# Reading a nanobody interface on lumazine synthase

The starting design was a 116-residue nanobody (VHH) modelled against 6,7-dimethyl-8-ribityllumazine synthase, an enzyme of riboflavin biosynthesis.

Target: MVQNETSRPRPYPLRASEGVRIAIVAARWHEELTGAMVASARDELLAAGVEAENLHVVWAPGSFELPILAARAAAEVDAVLAFGVVIQGETQHDHWVAHGAVTGLMLASLQHETPIHLGVLTCKTIEQARARALPHAKGGEQDKGREVARAALETLAALDAMDDWD

Starting nanobody: QVQLVESGGGLVRTGGSLRLSCAASGSIINIFQNKWYRQAPGLQREWIATIYNDGHTAYASSVEGRFTGSRENEETVYLYLNNLEPEDTAVYYCEVWDLRTNRDYWGQGTQVTVSS

Predicted starting complex, target first:
């Protein structure tokens, strides 16, 4: 119930460690939406202290190509953010493009022991995707790019804390 | 290659207003948003406004309600500074980020000085 719940602070501050390197891989399919997510993610990462020269952006045609780019990037950086949009019913392939992208990104992340954060939206309509992808200033409801960037910062901090277990 | 030129800074009294402009040249870039920052002596650079390619705007809480951004066209944006206070004294910078190339462009800055 709302009356007994309290807002809890995040377990880790939204700050990047010095020298952290991050790659964003993004699909050009629905570029208005993926571009907005990339821009919001970049803004959040820069505000958290990531240096611009340590933040890389790579573009793929569609979500199916995200895993190979993310895998290549995972070998070079500390975290990867992957952005794509799949609208159900645009093609006969939508379901297994989304499945292939999600599975491939997860496998690449574990193989490289590098966090790859999932920002591949699967939506029934373009309007649902806009609501999730766009920042509030542009009429969005979720600002997904910012959320994914925050998840990346928290995960990196958790991994750093785990390095102290010895 | 994009070059940014800020203008419109100057000396103004408390309560006064200024209009800053940022003009970009080099018409081949993908500009999703223009940003305004400011930096007072001895302080870190502070984001103050974003003007999106479709004209939507966002503001830092420190200036919301007093500053208004607008887009004239693909090359030029304005920042209207109203109800200025001495703590608004800073160098104001325009920034453009090219989404496709991940290149960041900054102007040289324009000085705003607010006197009592």
């Amino acid at each position: 119930m709302v009356q007994n719940e309290t807002s809890r602070p995040r377990p880790y501050p939204l700050r990047a460690s010095e020298g952290v390197r991050i790659a964003i891989v993004a699909a050009r399919w629905h570029e208005e939406l993926t571009g907005a997510m990339v821009a919001s993610a970049r803004d959040e990462l820069l505000a958290a202290g990531v240096e611009a020269e340590n933040l890389h952006v790579v573009w793929a045609p569609g979500s199916f190509e995200l895993p190979i780019l993310a895998a290549r990037a995972a070998a070079e950086v500390d975290a990867v953010l992957a952005f794509g949009v799949v609208i159900q019913g645009e093609t006969q392939h939508d379901h297994w493009v989304a499945h292939g992208a999600v599975t491939g990104l997860m496998l690449a992340s574990l193989q490289h022991e590098t966090p790859i954060h999932l920002g591949v939206l699967t939506c029934k309509t373009i309007e649902q995707a806009r609501a999730r992808a766009l920042p509030h200033a542009k009429g969005g409801e979720q600002d997904k790019g910012r959320e994914v960037a925050r998840a990346a910062l928290e995960t990196l901090a958790a991994l750093d804390a785990m390095d102290d277990w010895d | 290659q994009v070059q940014l030129v800020e203008s419109g800074g100057g000396l103004v009294r408390t309560g006064g207003s200024l209009r800053l402009s940022c003009a970009a040249s080099g018409s081949i870039i993908n500009i999703f948003q223009n940003k305004w920052y400011r930096q007072a002596p001895g302080l870190q650079r502070e984001w103050i406004a974003t003007i999106y390619n479709d004209g939507h705007t966002a503001y830092a809480s420190s200036v919301e309600g007093r500053f208004t951004g607008s887009r004239e066209n693909e090359e030029t944006v304005y920042l209207y500074l109203n109800n200025l206070e001495p703590e608004d004294t800073a160098v104001y910078y325009c920034e453009v980020w090219d989404l496709r190339t991940n290149r960041d462009y900054w102007g040289q800055g324009t000085q705003v000085t607010v006197s009592s």

Numbering runs sequentially along each chain, without an antibody scheme. All structures and effects described here came from computation, not experiment.

The nanobody sat across a target helix, a neighbouring strand and a loop. In CDR1, Phe32 lay against target Gly35, while Gln33 and Lys35 engaged target Asp43. CDR2 gathered Tyr52, Asp54 and His56 around the target's loop residue Lys138. CDR3 laid Trp97 and Leu99 on the helix, reached the strand through Leu99 and Asn102, and formed salt bridges with target Glu31 and Arg42.

Each round modified the incumbent, meaning the best design so far, and was compared with it. Substitutions always refer to the nanobody.

## Round 1: Tyr52Ser and His56Arg

This CDR2 pair ranked far lower than the starting design. Tyr52 had rested on target Lys138, and His56 on Ala137 and Lys138. The variant had no reliable pose, so its contacts were unknown. Losing an aromatic ring or adding positive charge beside a lysine could each have hurt.

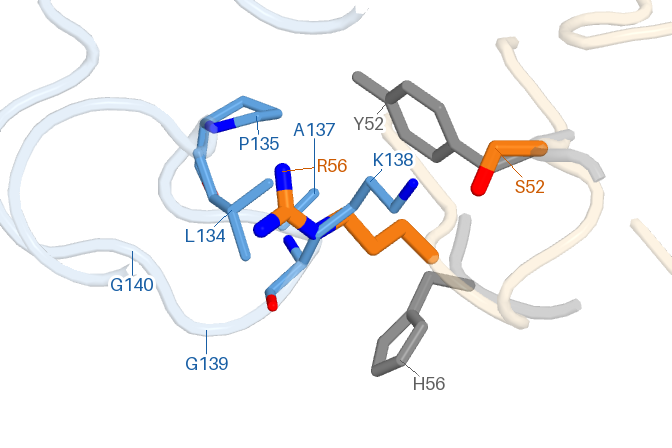
His56Arg and Tyr52Ser laid onto the earlier pose near target Ala137 and Lys138, with old side chains gray, new ones orange and target residues blue. Only one of the repeated predictions is pictured each time, with dashes for its possible hydrogen bonds; the text goes by what most predictions agree on, which may be fewer bonds.

## Round 2: Asp54Glu and Arg100Phe

Together, these were predicted to impair binding severely. Asp54 in CDR2 had formed a salt bridge with target Lys138, and Arg100 in CDR3 another with Glu31. Glutamate kept the charge on a longer arm, while phenylalanine removed it. Without a dependable model of the complex, neither could be singled out.

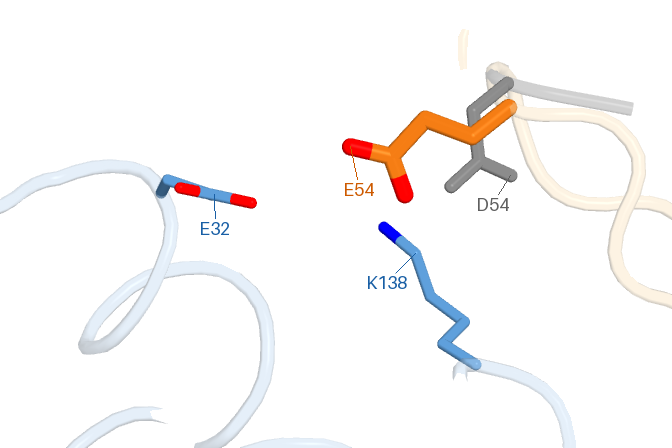
Asp54Glu superimposed on the earlier pose beside target Glu32 and Lys138.

## Round 3: Arg100Tyr and Asp104Ala

The variant with both CDR3 substitutions ranked much lower. Arg100 had paired with target Glu31 and Asp104 with target Arg42, so two charged partners disappeared at once. No convincing pose emerged to show which mattered more.

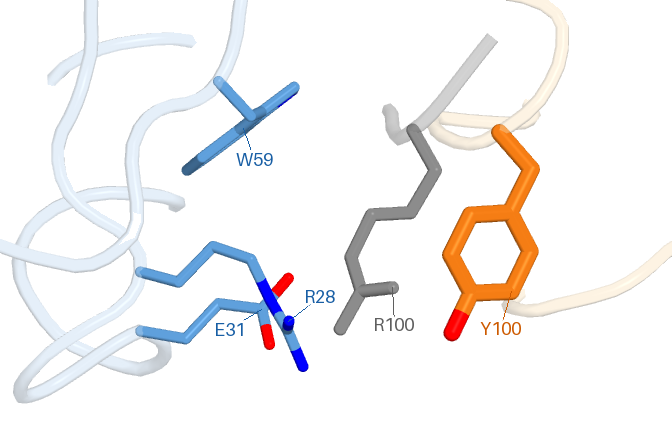
Arg100Tyr placed on the earlier pose near target Arg28, Glu31 and Trp59.

## Round 4: Lys35Gly and Asn102Ile

These substitutions were predicted to diminish binding sharply. Lys35 had formed a salt bridge with target Asp43, while Asn102 had hydrogen-bonded to the backbone of target Leu55 and touched Val57. Neither new side chain could supply those polar interactions, although the uncertain pose left that explanation tentative.

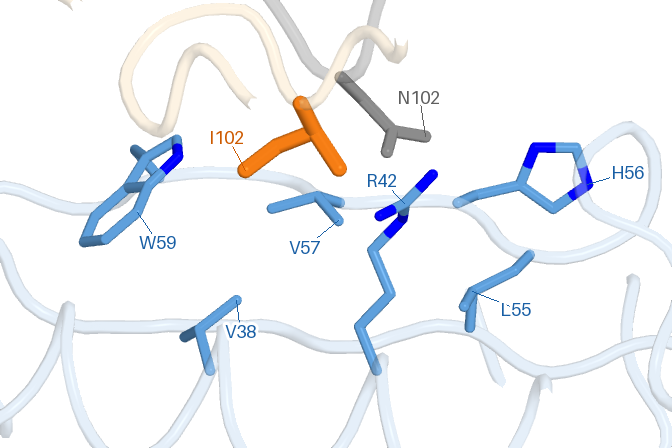
Asn102Ile overlaid on the earlier pose near target Leu55 and Val57.

## Round 5: Tyr52Ser

On its own, Tyr52Ser ranked far lower and gave no trustworthy pose. An aromatic ring offers a broad surface to the hydrocarbon stem of a lysine such as target Lys138, and serine is probably too small to replace it. This substitution alone could have accounted for round 1.

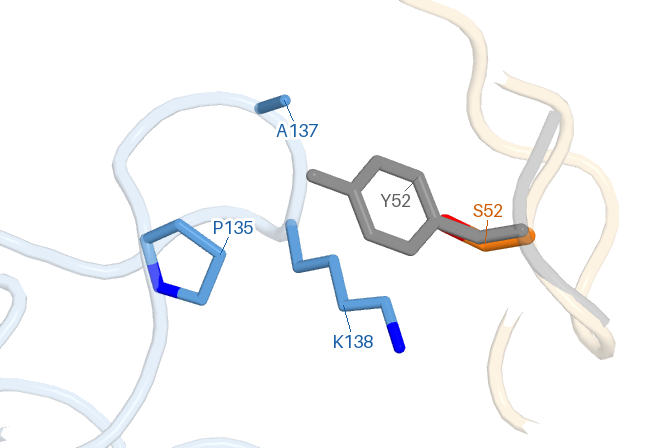
Tyr52Ser beside target Pro135, Ala137 and Lys138.

## Round 6: Lys35Asp and Asn102Asp

A large drop in rank followed these two substitutions, and the complex could not be placed reliably. Position 35 now carried the same charge as its former partner, target Asp43. Position 102 lost the amide that may have donated its hydrogen bond to the target's Leu55 backbone.

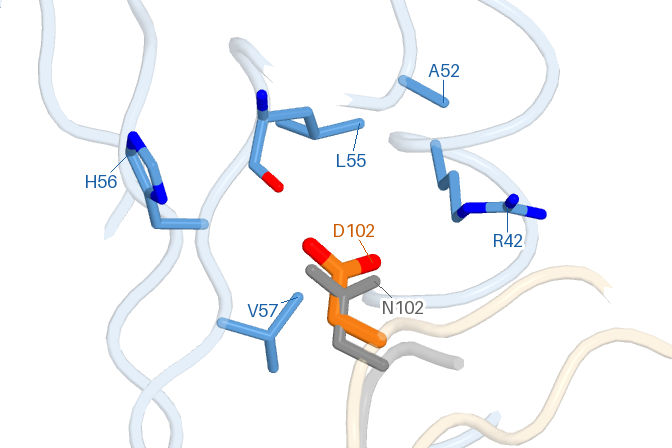
Asn102Asp laid onto the earlier pose near target Arg42, Leu55 and Val57.

## Round 7: Phe32Met and Arg100Leu

This combination was predicted to impair binding greatly. It replaced the CDR1 ring on target Gly35 with a flexible chain and removed the charge facing target Glu31. Again the pose was unresolved, and the two effects could not be separated.

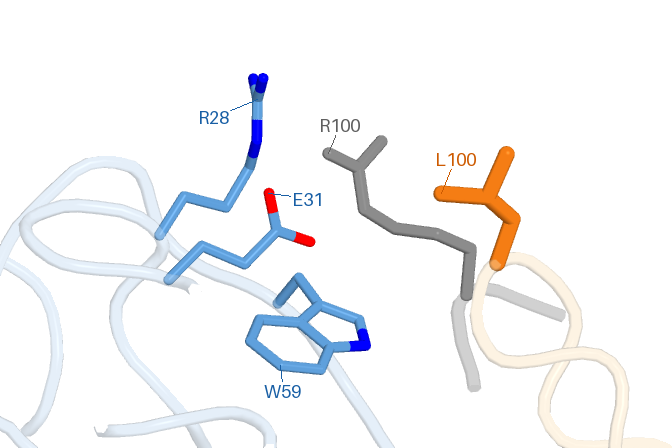
Arg100Leu superimposed on the earlier pose beside target Arg28, Glu31 and Trp59.

## Round 8: Tyr52Arg

Arginine at position 52 ranked far below the incumbent, still the starting design, and yielded no credible pose. It traded the ring on target Lys138 for a like charge. Since both small and long polar replacements had fared badly, the ring itself seemed important.

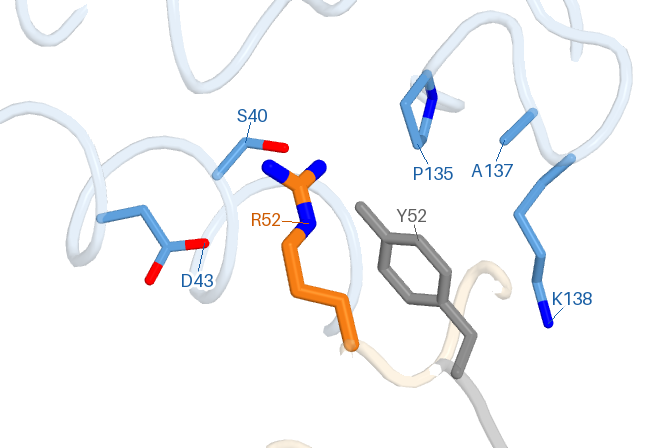
Tyr52Arg near target Asp43, Pro135, Ala137 and Lys138.

## Round 9: Asn34Met and His56Ala

This pair was predicted to improve binding and became the incumbent. Position 34 in CDR1 made no persistent target contact before or after. Ala56 gave up the histidine's contact with target Ala137 but still touched Lys138. Meanwhile, that lysine gained packing from Phe32 and a hydrogen bond from Asn53.

A smaller residue at 56 may have let the nanobody settle around the lysine. Met34 could also have helped indirectly, so the credit belonged to the pair.

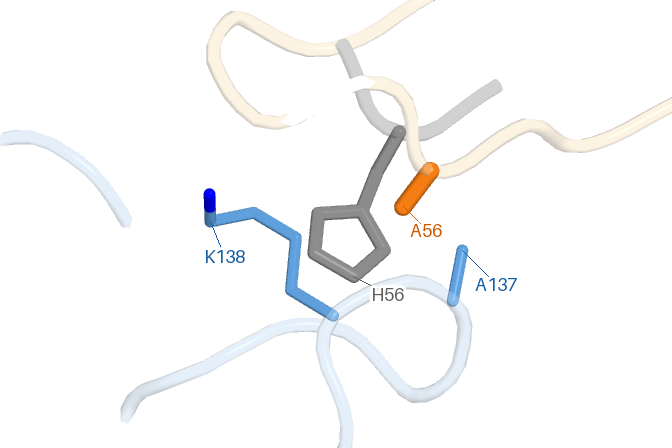
His56Ala beside target Ala137 and Lys138.

## Round 10: Phe32Tyr and Lys35Asp

These CDR1 substitutions left the rank about unchanged and were not kept. Tyr32 covered target Ala36, Ala39 and Lys138, as Phe32 did in the incumbent, and Ala56 picked up Ala137. Asp35 replaced the salt bridge to target Asp43 with a close approach of like charges. Either that was tolerable or something else offset it.

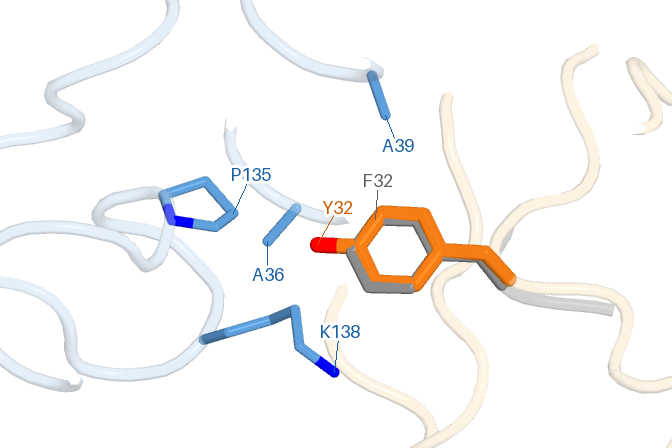
Phe32Tyr among target Ala36, Ala39, Pro135 and Lys138.

## Round 11: Trp97Gly

Trp97Gly was predicted to diminish binding. The CDR3 tryptophan had covered target Val38, Ala39 and Arg42, whereas glycine made no lasting contact. Glu95 also lost its salt bridge to Arg42, and Leu99 its packing on target Trp59. New contacts from Leu99 to Ala39 and Asn102 to Arg42 apparently could not make up for the missing ring.

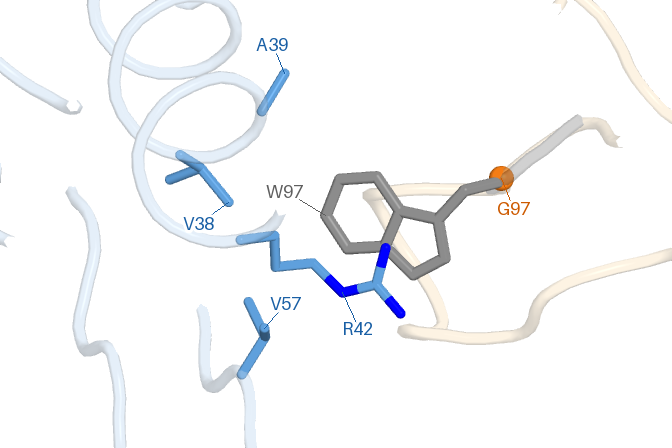
Trp97Gly near target Val38, Ala39, Arg42 and Val57.

## Round 12: Tyr52Ser and Thr57Arg

The design carrying these CDR2 substitutions ranked much lower. Tyr52 had spanned target Pro135, Ala137 and Lys138, but serine only grazed the lysine. Arg57 lost the threonine's faint contact with Ala137. Phe32 also came away from Ala36 and Lys138, and Gln33 lost its hydrogen bond to Asp43. Given round 5, the missing tyrosine was the likelier cause.

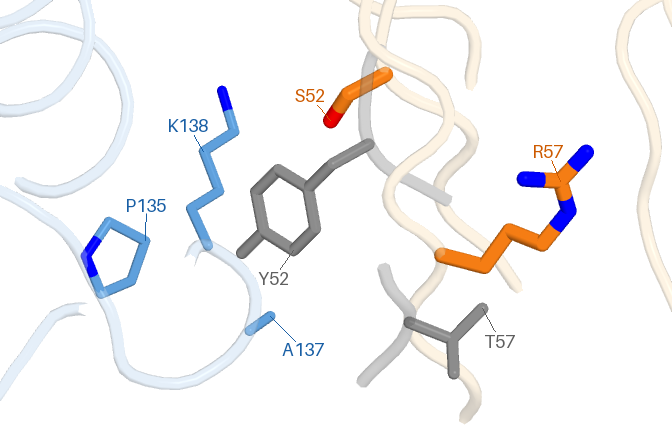
Tyr52Ser and Thr57Arg beside target Pro135, Ala137 and Lys138.

## Round 13: Arg100Trp

Arg100Trp made little difference to predicted binding, and the incumbent stayed. The salt bridge with target Glu31 gave way to packing against Arg28, Glu31 and Trp59, apparently an even trade. Positive charge was therefore dispensable in this design, a reason for caution in blaming rounds 2, 3 and 7 on its loss alone.

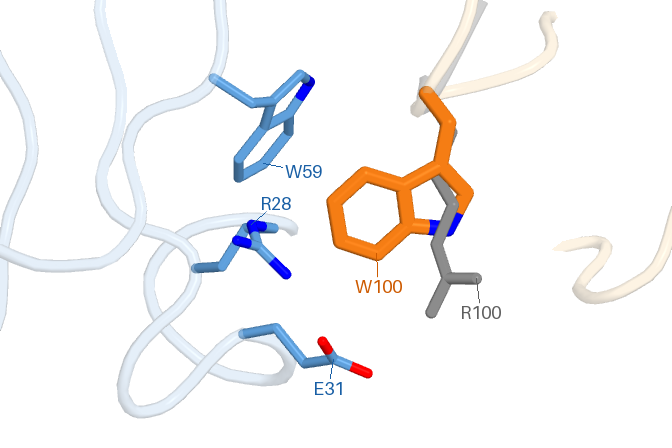
Arg100Trp near target Arg28, Glu31 and Trp59.

## Round 14: Phe32Tyr

Alone, Phe32Tyr was predicted to boost binding, and it was carried forward. The ring still lay on target Ala36, Ala39 and Lys138, so the contacts did not explain what the hydroxyl added. The result did suggest that Lys35Asp had cancelled a similar gain in round 10.

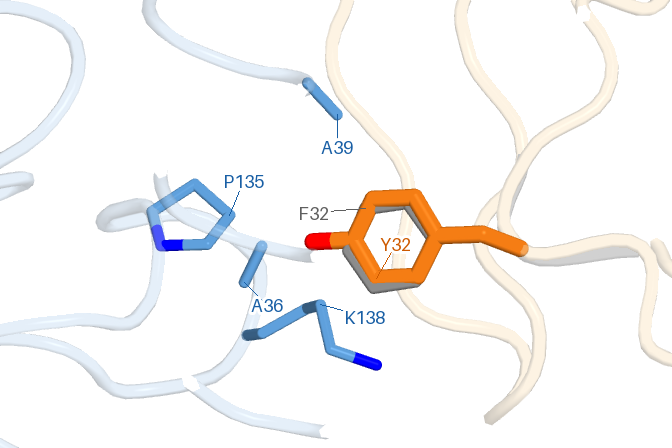
Phe32Tyr beside target Ala36, Ala39, Pro135 and Lys138.

## Round 15: Ala56Asp and Trp97Gln

This pair ranked far lower than the new incumbent. Asp56 only brushed target Ala137 and Lys138, forming no salt bridge despite its charge. Gln97 exchanged the tryptophan's helix packing for hydrogen bonds to target Arg42 and Asp43. As in round 11, Leu99 reached Ala39 and Asn102 bonded to Arg42.

Tyr32 lost Lys138 and Gln33 lost its bond to Asp43, although Lys35 moved away from the like-charged Arg42. The added polar contacts seemed a poor exchange for packing, but neither substitution was isolated.

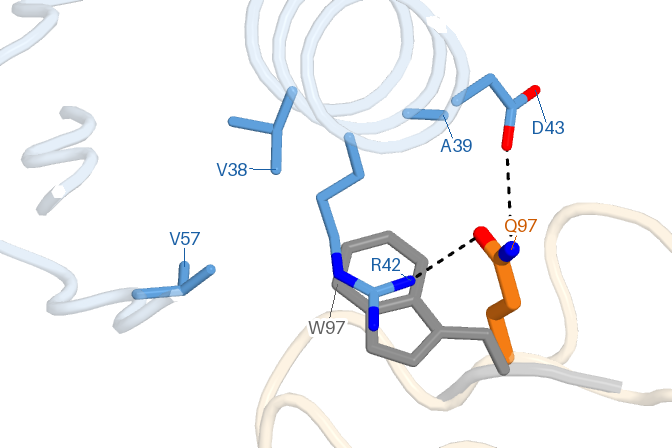
Trp97Gln near target Val38, Ala39, Arg42 and Asp43.

## Round 16: Ala56Ile

Isoleucine at 56 was predicted to impair binding. It touched target Ala137 as well as Lys138, but Tyr32 lost its packing on that lysine and Gln33 its hydrogen bond to Asp43. Relief of the Lys35 approach to target Arg42 did not rescue the design. The extra bulk probably displaced CDR1, consistent with the gain that accompanied His56Ala.

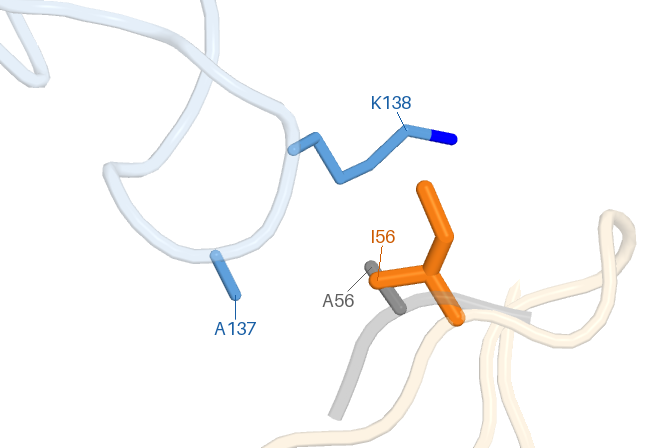
Ala56Ile beside target Ala137 and Lys138.

## The resulting design

The best design came from round 14 and carried Phe32Tyr, Asn34Met and His56Ala. It ranked far higher than the start, with a confidently predicted interface.

Final nanobody: QVQLVESGGGLVRTGGSLRLSCAASGSIINIYQMKWYRQAPGLQREWIATIYNDGATAYASSVEGRFTGSRENEETVYLYLNNLEPEDTAVYYCEVWDLRTNRDYWGQGTQVTVSS

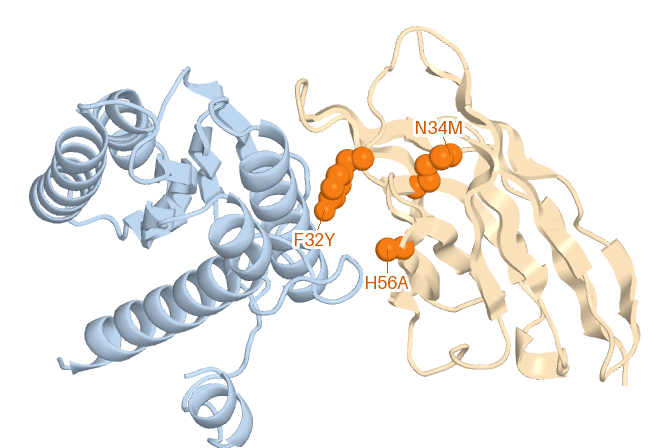
The whole final complex, with the target pale blue, the nanobody pale orange and side chains that differ from the start shown as orange spheres.

## What this target wants

The predictions favored aromatic rings at three nanobody positions: Tyr52 on the target's Pro135, Ala137 and Lys138, Tyr32 between the helix and Lys138, and Trp97 over Val38, Ala39 and Arg42. They also favored a small residue at 56, where alanine seemed to leave room for Tyr32 and Asn53 to join Asp54 around the lysine.

Around that core, the preferred model kept Gln33 and Lys35 on target Asp43, Asp104 on Arg42, and Leu99 and Asn102 along the strand. None of these was varied alone, so their individual importance was less certain. Position 100 accepted either arginine or tryptophan.

The predictions argued against giving up the rings at 52 or 97, adding bulk at 56 and, more tentatively, placing an acid at 35 opposite target Asp43.